Fitting a minibinder to bacterial dihydrofolate reductase

The surface this binder covers on bacterial dihydrofolate reductase is a cleft lined with hydrophobic side chains and bordered by loops and helices rich in lysine, arginine and histidine. The binder, a helical protein of 71 residues, lays its fourth helix in the cleft, while its third helix, its first helix and adjoining loops meet the rim.

The target sequence is: MRISAIAAIDQRGVLGKNNTIPWHLPADLKYFKKITLNHAVVMGSKTYASIGKPLPHRTNIILSKNPKYSAEGCLVFSSPKESIDYAKNHGIEEFFVIGGAQIFKAFWPSITKIYLTKIDTIVEGGDTWFPSLGSEWTLTNSDCFTADEKNPYDYCFCEYIKHNG

The starting binder is: QPPVLDEEGLDRLERIISEMPGVDAEAFRQYRSSRPVTEDSFDDFLKESVAGSLARALLMDAFDDLAEEQQ

All structures and effects described here come from a structure prediction model, not from measurement, and real binding may differ. Each mutant changes one binder residue in the reference, the best design so far, and is compared with it.

What does Leu54→Tyr do in the fourth helix, where the leucine nestles among the target's Phe32, Ile51, Leu55 and Ile98? Predicted affinity is about the same, so the starting design remains the reference. The tyrosine trades target Leu55 for Thr47 and hydrogen-bonds to the backbone of Ile98. The pocket seems to have room for a ring without rewarding it.

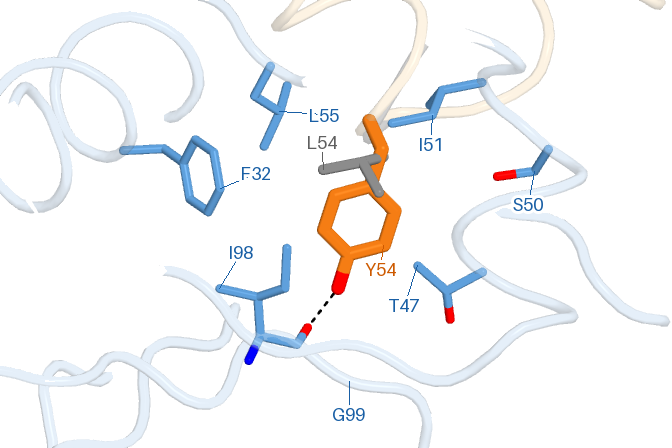
Leu54→Tyr with target Phe32, Thr47, Ile51, Leu55 and Ile98, the old side chain in gray, the new in orange and the target's residues in blue. Here and below, any dashes link polar atoms that lie close in one sampled model; the text goes by what most predictions agree on, which may be fewer bonds.

Asp40, in the third helix, forms a salt bridge with the target's Lys150, so how does Asp40→Gln fare? The calculation strongly disfavors it. Glutamine still touches the lysine and hydrogen-bonds to it, which suggests that the missing negative charge is what matters.

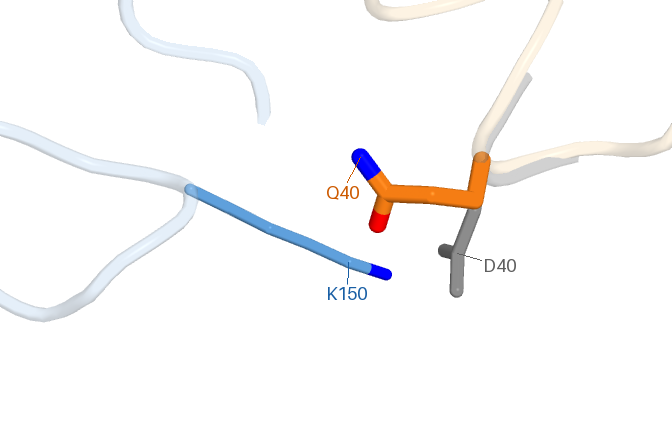
Asp40→Gln with target Lys150.

What follows from Asp64→Phe, which replaces a fourth-helix acid paired with the target's Lys33? Predicted affinity is lower. The ring rests against target Lys30, and the binder's Asp65 takes over the bridge to Lys33. An aromatic group is probably a poorer partner than an acid for these lysines.

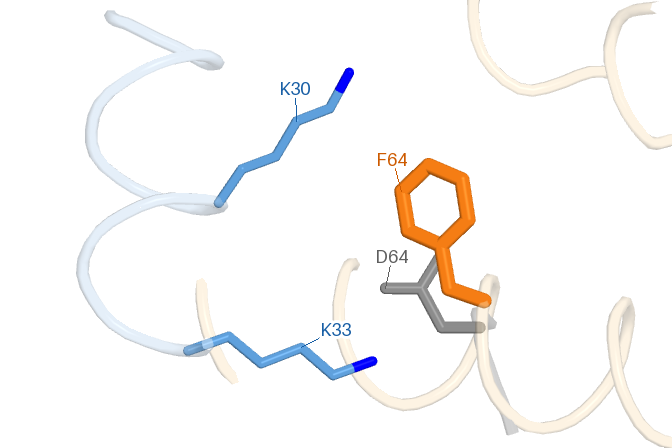
Asp64→Phe with target Lys30 and Lys33.

Ala55, also in the fourth helix, only grazes the target's Ile51. What happens with Ala55→Leu? The result is a large predicted loss. The model cannot place the binder with confidence, so no contacts explain it, though there may be too little room for leucine.

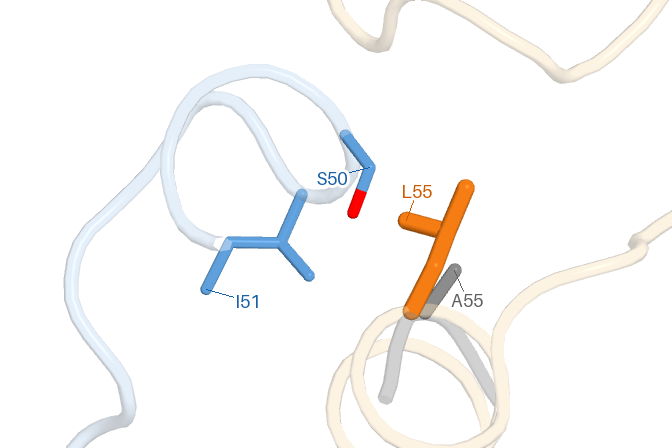
Ala55→Leu with target Ser50 and Ile51.

How about Leu58→Gln, a turn along the helix, where the leucine lies against the target's Ile51, Lys53 and Leu55? This mutation is expected to reduce affinity. Glutamine keeps target Leu55 and hydrogen-bonds to the backbone of Pro54, but lets go of Ile51 and Lys53. The polar bond apparently does not repay the lost hydrophobic packing.

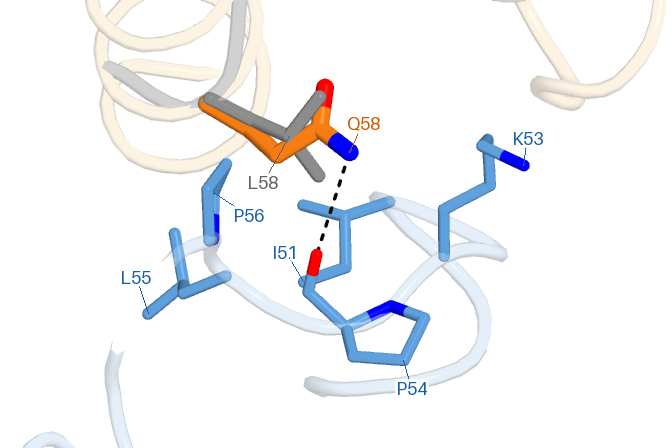
Leu58→Gln with target Ile51, Lys53, Pro54 and Leu55.

Pro21, in the loop after the first helix, leans on the target's Ile51. What does Pro21→Met bring? Predicted affinity is far lower, and no reliable arrangement of the complex emerges. Proline restricts the backbone, so a flexible replacement may unsettle the loop.

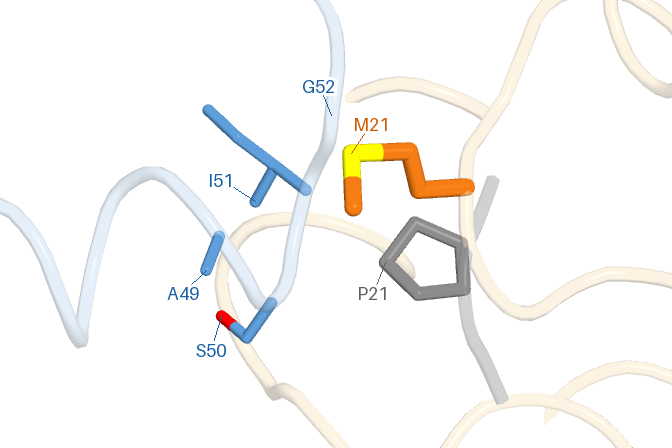
Pro21→Met with target Ala49, Ser50, Ile51 and Gly52.

Can Pro21→Ile, with a branched side chain, stand in for that same contact with target Ile51? It is strongly disfavored by the calculation. Isoleucine merely brushes the target from Ala49 to Gly52, suggesting that hydrophobicity alone does not reproduce proline's fit.

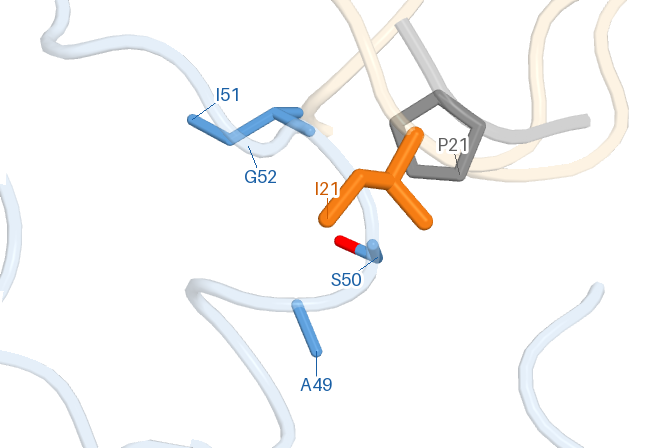
Pro21→Ile with the target stretch from Ala49 to Gly52.

And what if Pro21→Leu offers target Ile51 a leucine in place of the ring? A large loss is predicted. As with methionine, the binder's placement is uncertain, consistent with a need for proline's shape.

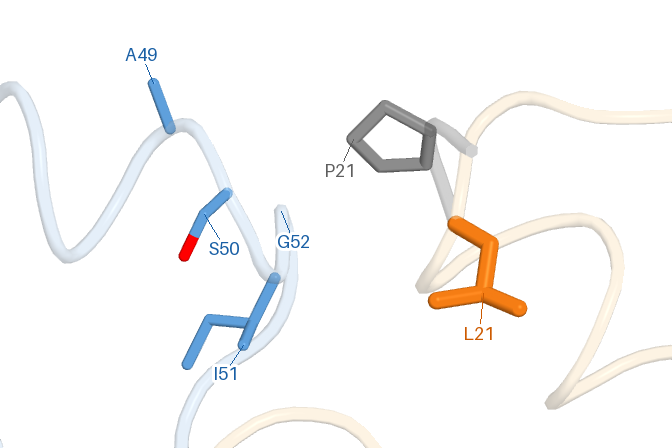
Pro21→Leu, overlaid on the reference's pose, with target Ala49 to Gly52.

Back at the alanine that skims target Ile51, how does Ala55→Ile perform? It is expected to reduce affinity sharply. The modelled complex is too doubtful to read contacts from, but leucine and isoleucine together suggest that this position tolerates little bulk.

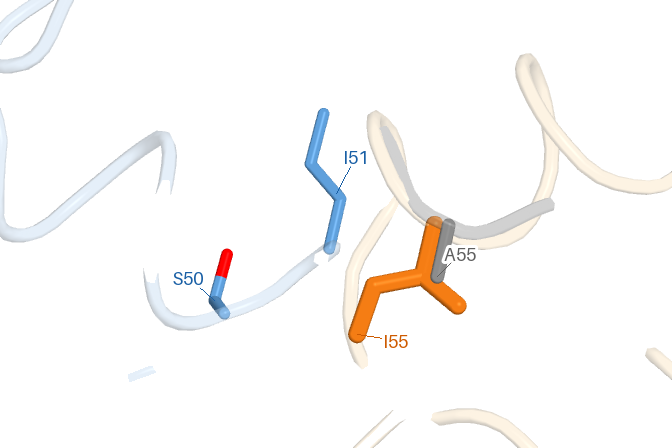
Ala55→Ile with target Ser50 and Ile51.

Leu46, in the third helix, just reaches the target's His24. What comes of Leu46→Trp? The calculation disfavors it heavily. Tryptophan finds no lasting partner on the target, the binder's Asp43 and Arg56 lose their packing against His24, and its Met20 leaves target Ile51. The large ring may disturb how the helices sit.

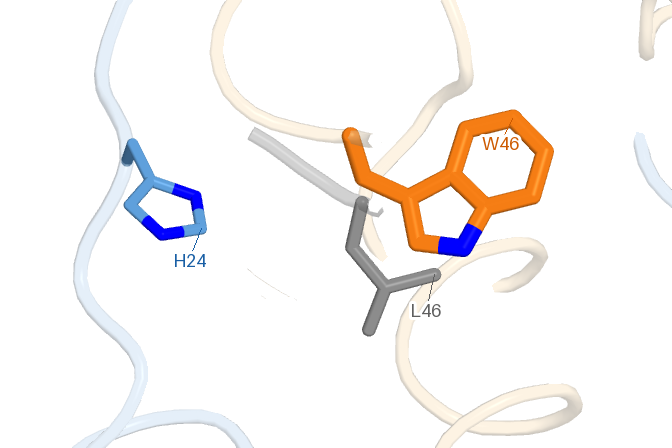
Leu46→Trp with target His24.

Does Asp64→Glu, lengthening the acid that pairs with target Lys33, make a difference? Predicted affinity is essentially unchanged, and Asp64 stays. Glutamate bridges to both Lys30 and Lys33 of the target. Set beside the phenylalanine mutant, this suggests that charge is useful here but that extra salt bridges add little.

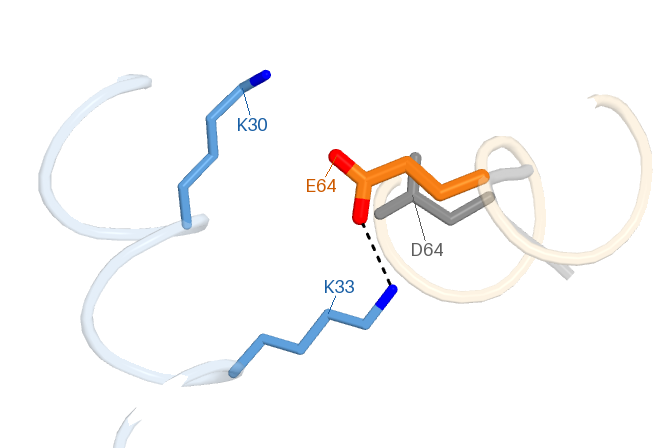
Asp64→Glu with target Lys30 and Lys33.

What happens when Pro21→Asp puts a charge where proline meets target Ile51? Predicted affinity is much lower. Aspartate makes no consistent target contact, and the binder's Ile16 and Asp43 part from target Lys53 and His24, respectively. A change in this loop seems able to spread across the interface.

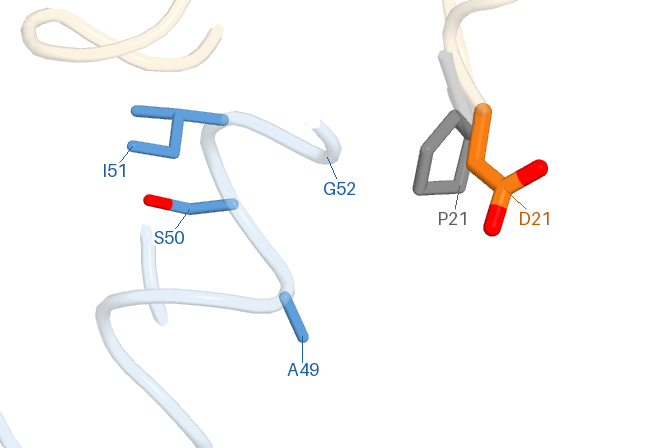
Pro21→Asp with target Ala49 to Gly52.

Asp61, in the fourth helix, touches the target's Lys33 and Pro56 and forms a salt bridge with its Arg58. Where does Asp61→His lead? It brings a large predicted loss, with no dependable model of the complex. Removing the arginine's charged partner is a plausible cause.

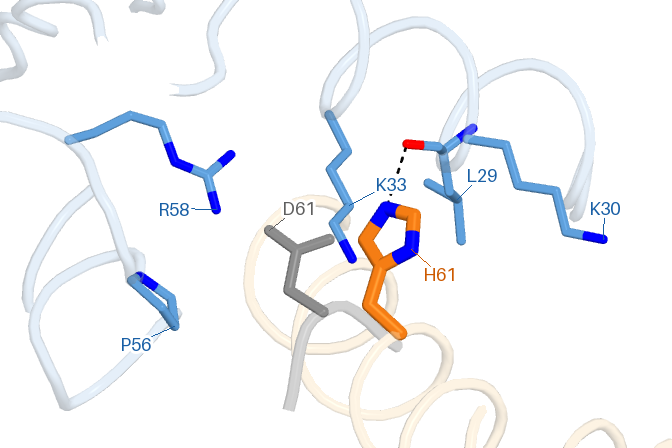
Asp61→His with target Lys33, Pro56 and Arg58.

Ser53, at the start of the fourth helix, sits against the target's Ile21. What does Ser53→Arg do? Predicted affinity is higher, and this mutant becomes the reference. Arginine keeps the Ile21 contact, reaches the target's strand residues Ala7 and Ala8, and forms a salt bridge with its Asp28. The long side chain probably fills space that serine leaves empty while bringing a positive charge to an acid within the cleft.

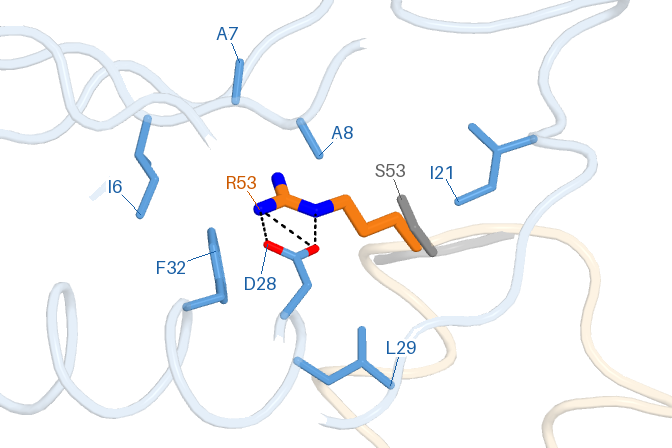
Ser53→Arg with target Ala7, Ala8, Ile21 and Asp28.

With Arg53 in place, what is the effect of Asp43→His, at a third-helix residue that hydrogen-bonds to target His24 and touches both it and Pro26? The calculation favors it, and it joins Arg53 in the reference. Histidine keeps a hydrogen bond to His24 and the contact with Pro26, and adds a bond from its backbone to His24. The binder's Leu46 also settles against His24, so a closer fit around this target residue may explain the predicted gain.

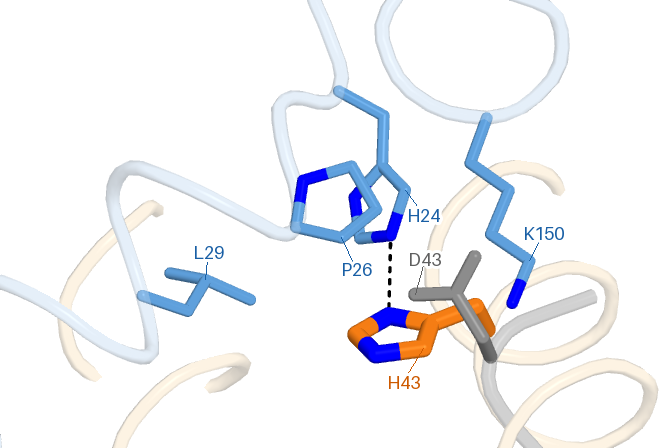
Asp43→His with target His24 and Pro26.

The binder's loop residue Met20 contacts the target's Ile51 and Lys53. How does Met20→Ile compare? The calculation has no clear preference, so methionine stays. Isoleucine holds on to Lys53 alone, implying that the Ile51 contact from this position is dispensable.

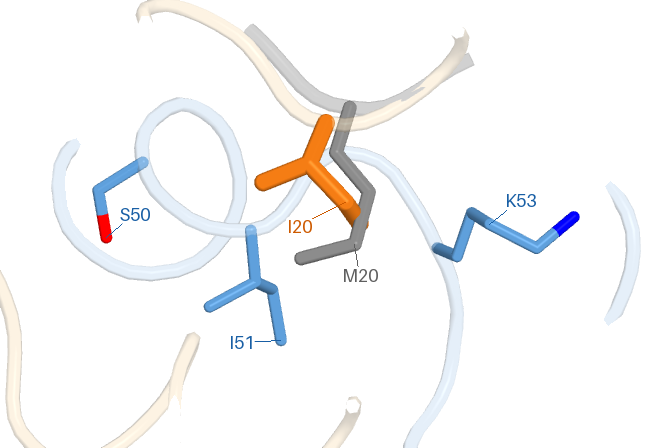
Met20→Ile with target Ser50, Ile51 and Lys53.

What about Ser34→Ala, in the second helix, where serine has no regular contact with the target? Predicted affinity hardly moves, and the reference stands. Alanine makes no lasting contact either, as befits a position away from the interface.

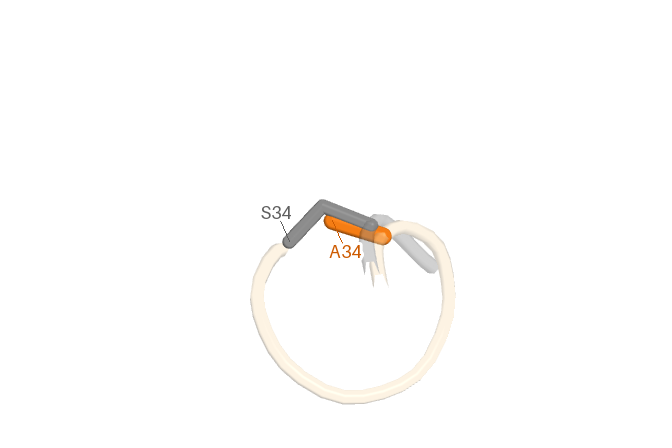
Ser34→Ala, with no target residue near enough to draw.

The best design overall carries Ser53→Arg and Asp43→His, and the calculation favors it strongly over the start, with a confidently modelled interface.

Its sequence is: QPPVLDEEGLDRLERIISEMPGVDAEAFRQYRSSRPVTEDSFHDFLKESVAGRLARALLMDAFDDLAEEQQ

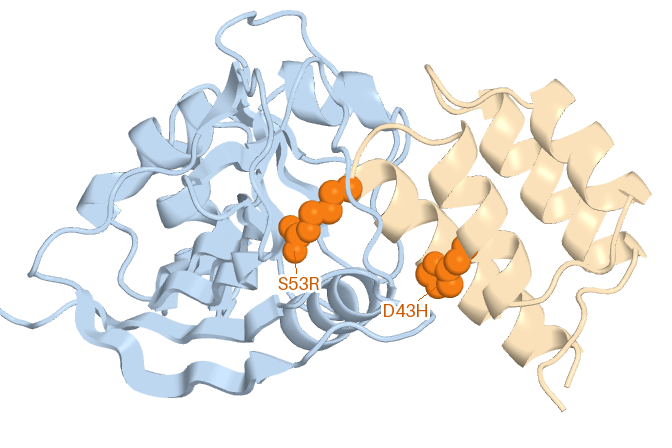
The final complex, with the target in pale blue, the binder in pale orange and the changed side chains, Arg53 and His43, as orange spheres.

What, then, does this target want from a binder? Within the cleft, the predictions favor a long, positive side chain at binder position 53 to reach target Asp28. They also favor hydrophobic packing from position 54, where leucine and tyrosine serve about equally against target Phe32 and Ile98, and from Leu58 against target Ile51 and Leu55. On the rim, they favor histidine at 43 beside target His24, and acids at 40, 61 and 64 facing target Lys150, Arg58 and Lys33, respectively, with either acid acceptable at 64.

The predictions also favor keeping the binder's Pro21, which outperforms every replacement tried, and its small Ala55. They argue against removing those rim acids, putting a polar glutamine at 58, or adding bulk at 46 or 55, where a light touch on the target does not appear to mean there is room to fill.